User: The target is a PhnA protein from unclassified Deltaproteobacteria: MARGLDRHRERLEALSLLGKNLTRRAGAKCELCEGTVGKVAALEIPPLPEEPEIERCALLCESCHRVVDGGRLSPDDLRFLETSAWSDLPVVQVMSVRLLRRLAEDSVHWASSLLDSLYLSPEVEEWLKAK
The starting design is an antibody Fv: VH: QVQLQQSGAELVKPGASVKLSCKASGYTFTDYAMYWVKQRPGQGLEWIGEILPRRASTNFNEKFKSKATLTVDKSSSTAYMQLSSLTSEDSAVYYCTRMNYRDYWGQGTLVTVSA VL: DIQMTQSPASLSVSVGETVTITCRASENINNKLAWYQQKQGKSPQLLVYAASSLRDGVPSRFSGSGSGTQYSLKINSLQSEDFGSYYCQHYSVTTWTFGGGTKLEIK

Folding the sequences together gives this model.
Amino acid sequence: MARGLDRHRERLEALSLLGKNLTRRAGAKCELCEGTVGKVAALEIPPLPEEPEIERCALLCESCHRVVDGGRLSPDDLRFLETSAWSDLPVVQVMSVRLLRRLAEDSVHWASSLLDSLYLSPEVEEWLKAK
Amino acid sequence: QVQLQQSGAELVKPGASVKLSCKASGYTFTDYAMYWVKQRPGQGLEWIGEILPRRASTNFNEKFKSKATLTVDKSSSTAYMQLSSLTSEDSAVYYCTRMNYRDYWGQGTLVTVSA
Amino acid sequence: DIQMTQSPASLSVSVGETVTITCRASENINNKLAWYQQKQGKSPQLLVYAASSLRDGVPSRFSGSGSGTQYSLKINSLQSEDFGSYYCQHYSVTTWTFGGGTKLEIK
């Protein structure tokens, strides 16, 4: 019971420990745009599991971190989605599809076309259905 | 049909606070940042700050960091901006805007600070 | 803390003329620049992003150009519906800065 009051701190510590393994998986690059400029940081991609899992985290540069969280999109800056949407990593495909859907909602035609061509695994489909 | 409906005009006294609202519809509220912009009468635009509704994280123009507080109510898809310690320099139209590829703006809320 | 200096502050022109509005940034902004139009009594609307990319639906008589610290919005063959105010804006991941605006009046 008393340790339950520290669960937020424990989650942050768990995320910190995952950061080394995540950096190794990502090759120290942004896992969405593959950029090497600037700082990269881990982000948990919703819905959040009970405990942090590397499979549900991504290493992202500052700009990708913000767009994934709902920040302003510039379609010309997001052409990397034409590559990342085909990623073998479910978390990367989920992020890519969510961004493509936001672009398609605003009538960005290349995003709509890409969405129509994607083949999603059952795991990714279930993830996208969960909010 | 994305719409941002802002609250009505406010007439307030110096030193008071005011809370403005921006109700979003036609899209998934938690997927898009909300931005706030100030425009004094006959003058240009100033960015105030942003809020990312999913995590309620904020960024501010340094000029407005102590003036404005941004919050959201995810259940009603509504963003709020509270302005504190009002002075005549706070008299302006305030816009909320959702900027993705396309920009969508609220109609603006006029705040008048008068003794 | 990027400052945007926009000129001219106002301009009186006739339908059919070509106008150029300029915007200077205090440092290199790497084409992270937008242009907005605001008609009297209306909310602003995005015209150009990334210095030169027109938003879908914006007439081709509008064009943005520039790089580094110097940017321009050009309006060819001005139409009566083009009057109003124009603003440049530097945008980054965390900050926005608007220029002071240009009021475009139709003679």
How does it sit?

Reply: All structures here, and every verdict on whether binding rises, falls or holds, are computed rather than measured. Numbering runs sequentially along each chain; H: and L: mark the antibody's heavy and light chains, and unprefixed residues are the target's.

CDR-H3 lies against Arg72, Leu73, Pro75 and Asp106, while CDR-H1 meets Gly70, Arg102 and Glu105. Salt bridges join H:Glu50 to Arg66, H:Arg55 to Asp69 and H:Arg98 to Asp106. L:Tyr36 and L:Gln89 hydrogen-bond to Arg72.

User: The first candidate is H:Y32R/H:A33Y/L:V93I. H:Tyr32 packs on Arg102 and hydrogen-bonds to Glu105, H:Ala33 pairs backbones with Gly70, and L:Val93 touches Glu62, Ser63 and Arg66. Tell me if this compromises binding.

Reply: Yes, predicted binding is compromised, so the starting design stays. No reliable pose emerges. Arginine may repel Arg102, or tyrosine may crowd Gly70, but this candidate cannot separate the causes.

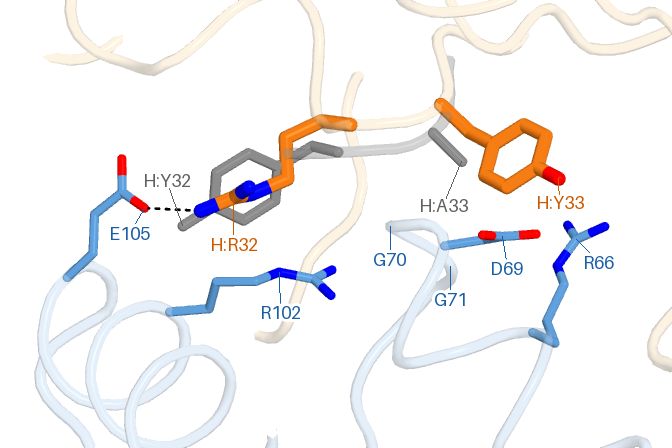
H:Y32R and H:A33Y near Gly70, Arg102 and Glu105, with old side chains gray, new ones orange and target residues blue. Throughout, dashed lines are the polar contacts of just the one model drawn; the description keeps to bonds found in a majority of the models.

User: H:Asn100 packs on Leu73 and hydrogen-bonds to Asp106 and the Arg102 backbone. Is binding better after H:N100H, or not?

Reply: Not better; it is predicted to be about the same, and asparagine stays. Histidine packs on Arg72 and Leu73 and bonds to the Leu73 backbone. However, asparagine's hydrogen bonds go, as do backbone bonds from H:Tyr101 and H:Arg102 to Asp106. Gains and losses probably cancel.

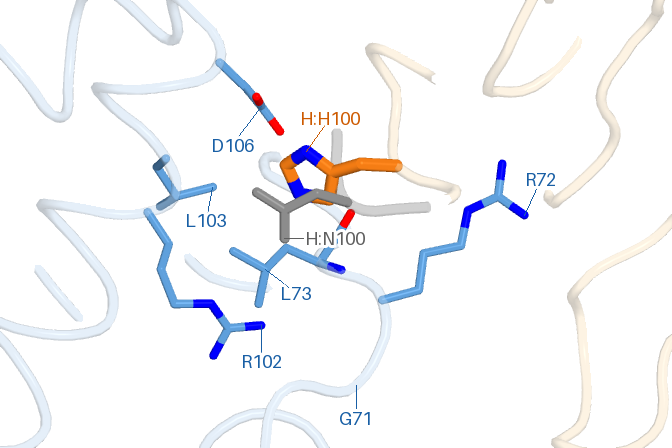
H:N100H with Arg72, Leu73, Arg102 and Asp106.

User: Imagine changing only L:V93I, where valine packs on Glu62, Ser63 and Arg66 and bonds to Arg66 through its backbone. How would affinity compare?

Reply: Predicted affinity is comparable, and valine stays. Isoleucine keeps the Ser63 and Arg66 contacts, including a backbone bond that needs no particular side chain. This suggests the first candidate's drop involves its heavy-chain substitutions.

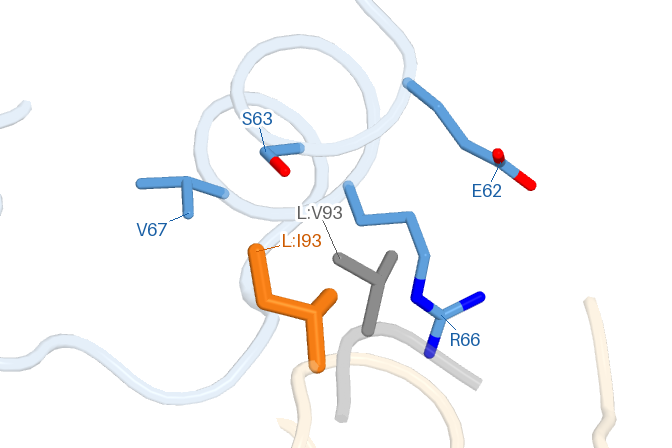
L:V93I with Glu62, Ser63 and Arg66.

User: H:Y32N replaces the tyrosine that touches Arg102 and Glu105. Is binding preserved?

Reply: Preserved and greatly improved, by prediction, making this the best design so far. Asparagine hydrogen-bonds to Arg102, and H:Thr28 takes over bonding to Glu105. H:Asp31 now packs on Arg102, and H:Arg54 on Pro46. A small, neutral polar side chain likely lets the loop settle closer.

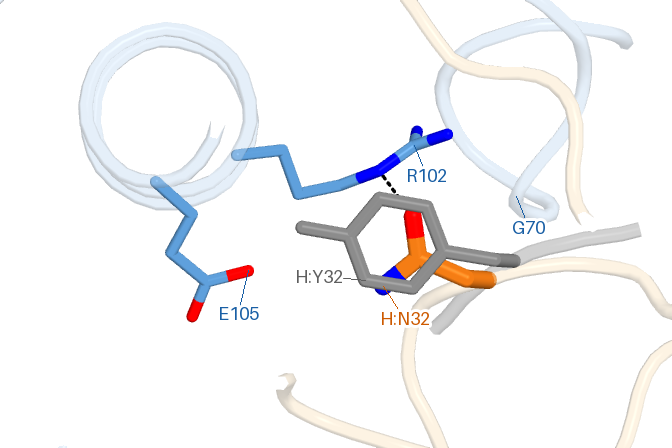
H:Y32N with Gly70, Arg102 and Glu105.

User: H:Arg98 forms a salt bridge with Asp106, H:Asp103 has no stable target contact, and L:Tyr49 packs on Pro75. Does H:R98D/H:D103A/L:Y49F compromise binding?

Reply: Yes, severely in the prediction, and the candidate is dropped. It cannot be placed with confidence. Turning Asp106's partner into another acid is a plausible cause, though the other substitutions may contribute.

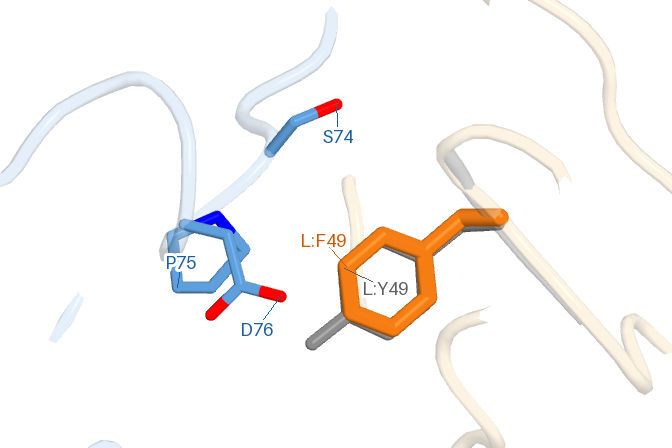
L:Y49F laid onto the earlier design's pose, with Ser74, Pro75 and Asp76.

User: H:Glu50 pairs with Arg66. Is binding better after H:E50R, or not?

Reply: It is predicted to be far worse, so glutamate stays. There is no dependable pose. The substitution presumably replaces a salt bridge with repulsion between arginines.

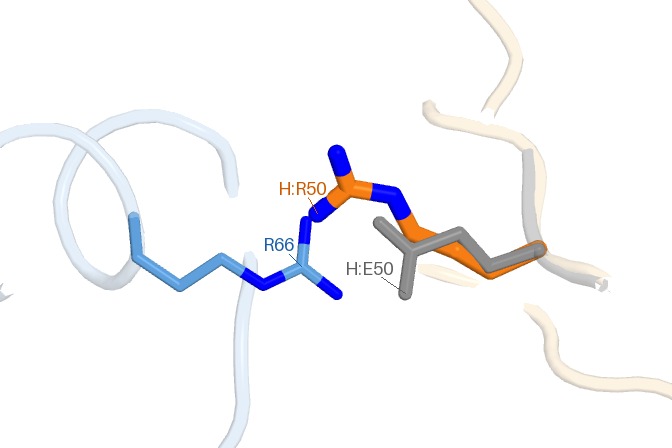
H:E50R laid onto the earlier design's pose, with Arg66.

User: H:Leu52 packs on Asp69. How would a version differing only by H:L52I compare?

Reply: It has higher predicted affinity and becomes the best design so far. Isoleucine still packs on Asp69, while H:Asp31 and H:Arg54 now reach the target's Arg98, and the H:Thr28 backbone bonds to Glu105. Branching nearer the backbone may subtly reposition the neighbouring loops.

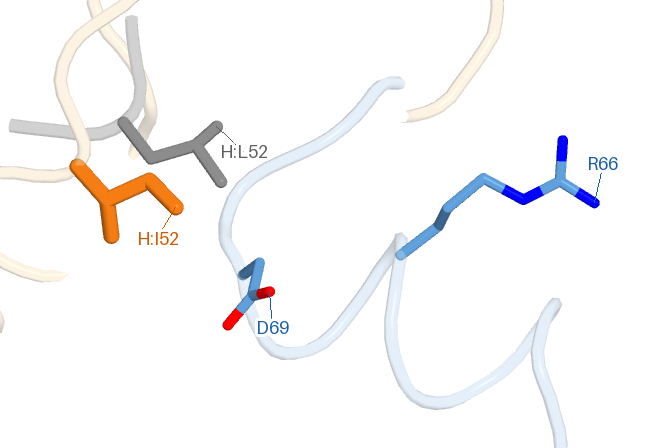
H:L52I with Arg66 and Asp69.

User: H:Tyr27 only grazes Glu105. Is binding preserved with H:Y27L?

Reply: No, predicted binding falls sharply, and tyrosine stays. Leucine grazes Glu105 too, but H:Asp31 and H:Arg54 lose their packing on Arg98, and H:Asn32 its packing on Arg102. The aromatic ring probably supports the shape of CDR-H1.

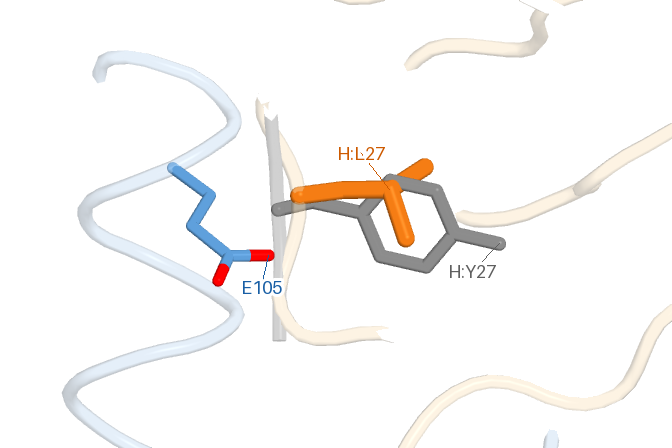
H:Y27L with Glu105.

User: The framework residue L:Tyr49 now lightly brushes Arg72, Ser74 and Pro75. Tell me if L:Y49F alone compromises binding.

Reply: No, predicted binding is intact, though no better, so the substitution is not kept. Phenylalanine packs on Ser74, and the hydroxyl seems dispensable. That points toward the heavy-chain substitutions in the earlier H:R98D/H:D103A/L:Y49F candidate.

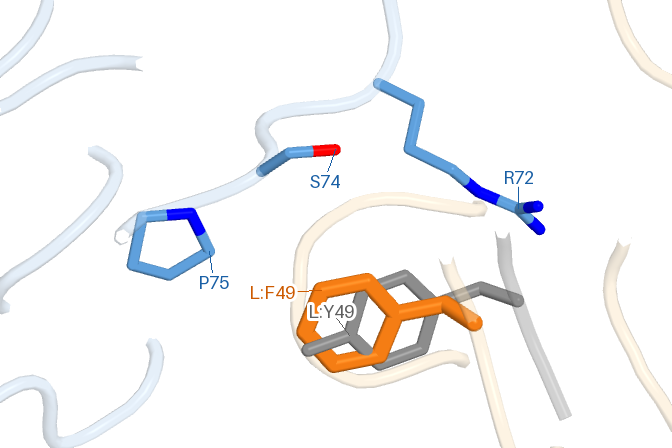
L:Y49F with Arg72, Ser74 and Pro75.

User: H:Tyr35 skims Gly70 and Gly71. H:Tyr101 packs on Pro75, Asp106 and Val108, with a backbone bond to Asp106, and H:Asp103 now forms a salt bridge with Arg72. Is binding better after H:Y35D/H:Y101R/H:D103E?

Reply: No, it is computed to be much worse, and none of these is kept. No trustworthy pose is found. Arginine may suit the nonpolar Pro75 and Val108 patch poorly, but no substitution can be blamed individually.

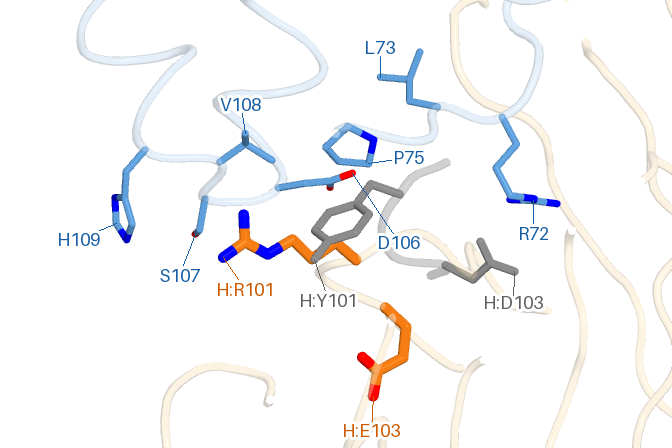
H:Y101R and H:D103E with Arg72, Pro75, Asp106 and Val108.

User: Imagine H:Y27R/H:T28K/H:N100E. H:Tyr27 grazes Glu105, H:Thr28 hydrogen-bonds to it, and H:Asn100 packs on Leu73. How would affinity compare?

Reply: Predicted affinity is far lower, so the best design so far stands. The placement is too uncertain to read contacts from. Losing the ring at H:27, losing threonine's hydroxyl or bringing an acid near Asp106 could each matter.

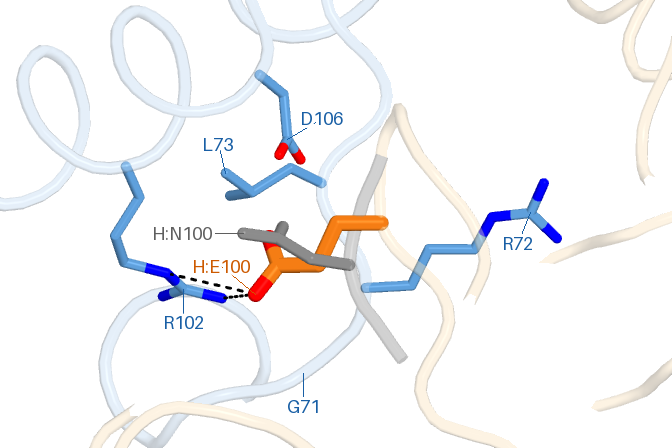
H:N100E with Arg72, Leu73, Arg102 and Asp106.

User: Is binding preserved when H:N100S replaces that asparagine against Leu73?

Reply: Preserved and improved in the prediction; this becomes the best design so far. Serine pairs backbones with Leu73 and hydrogen-bonds to Arg102. Its small size likely lets the loop approach closely, whereas the bulkier histidine merely trades contacts.

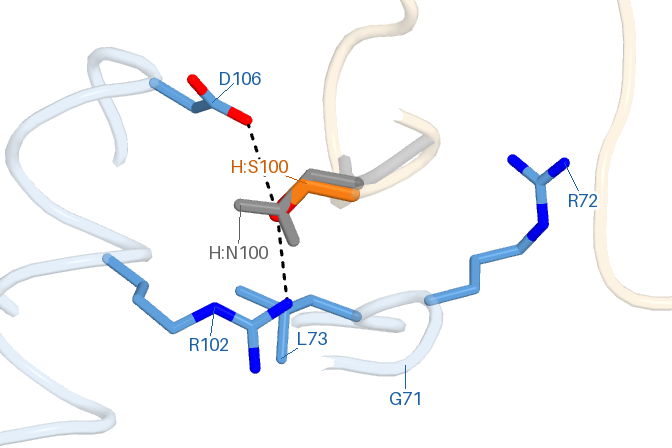
H:N100S with Leu73, Arg102 and Asp106.

User: H:Tyr27 still has just its light contact with Glu105. Does H:Y27E compromise binding?

Reply: Yes, predicted binding is badly compromised, and tyrosine stays. Glutamate makes no lasting contact, and the antibody shifts. H:Ala33 and H:Tyr35 gain contacts with Gly71 and Arg72 respectively, but H:Thr28 releases Glu105 and H:Asp31 stops packing on Arg102. Repulsion from Glu105 may contribute, but neutral leucine also fares poorly, so the missing ring is the likelier common cause.

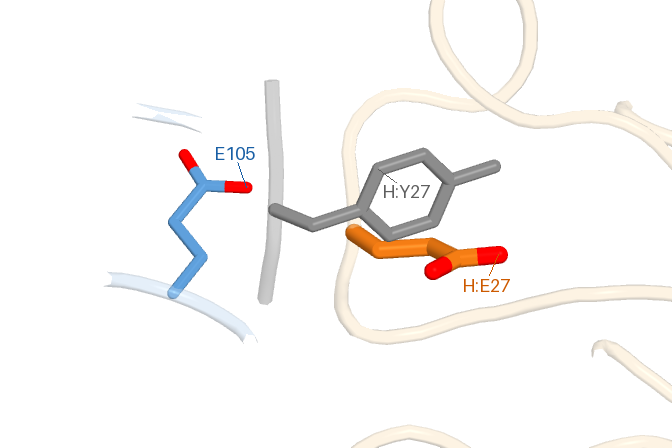
H:Y27E with Glu105.

User: H:Ala56 and L:Arg55 have no persistent target contact, and L:Tyr49 now packs on Ser74. Is binding better after H:A56D/L:Y49E/L:R55M, or not?

Reply: Better, by prediction, and all three are carried forward. L:Glu49 packs on Ser74 and adds a hydrogen bond to it, while H:Asp56 and L:Met55 still make no steady contact. The new bond may help, but so might the altered charges; nothing isolates either.

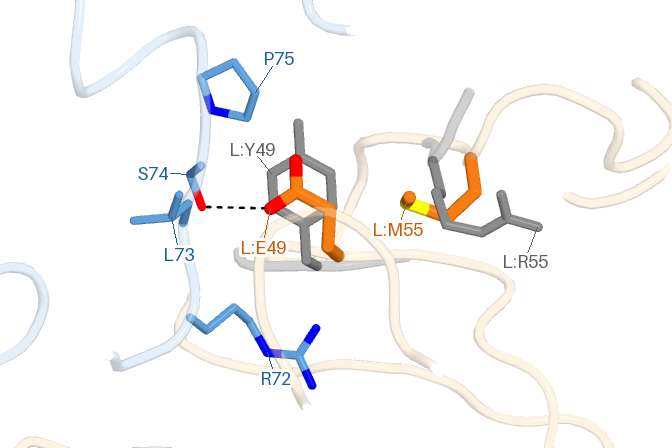
L:Y49E and L:R55M with Arg72, Leu73, Ser74 and Pro75.

User: Which design is best overall?

Reply: The one carrying H:Y32N/H:L52I/H:A56D/H:N100S/L:Y49E/L:R55M. It has a confidently modelled interface and far better predicted binding than the start.
Its sequence is: VH: QVQLQQSGAELVKPGASVKLSCKASGYTFTDNAMYWVKQRPGQGLEWIGEIIPRRDSTNFNEKFKSKATLTVDKSSSTAYMQLSSLTSEDSAVYYCTRMSYRDYWGQGTLVTVSA VL: DIQMTQSPASLSVSVGETVTITCRASENINNKLAWYQQKQGKSPQLLVEAASSLMDGVPSRFSGSGSGTQYSLKINSLQSEDFGSYYCQHYSVTTWTFGGGTKLEIK

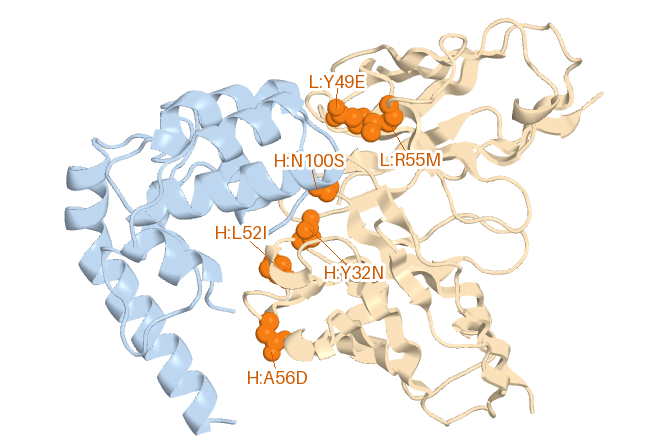
The whole final complex, with the target pale blue, the binder pale orange and side chains that differ from the start as orange spheres.

User: What does this target want from a binder?

Reply: The predictions favor opposite charges at the salt bridges: H:Glu50 for Arg66, H:Asp103 for Arg72, H:Arg55 for Asp69 and H:Arg98 for Asp106. Of these, only H:Glu50 is probed alone. The best design also keeps H:Tyr101 against Pro75 and Val108, and L:Tyr36 and L:Gln89 bonded to Arg72.

Near the target's Arg102, they favor small, neutral polar side chains, namely H:Asn32 and H:Ser100, with H:Thr28 holding Glu105. Isoleucine is preferred over leucine at H:52. There is more latitude at L:93, which accepts valine or isoleucine, and L:49, which accepts phenylalanine or, alongside its companion substitutions, glutamate.

They disfavor placing like charges face to face, and replacing H:Tyr27, which hardly touches the target yet appears to support the loop that does.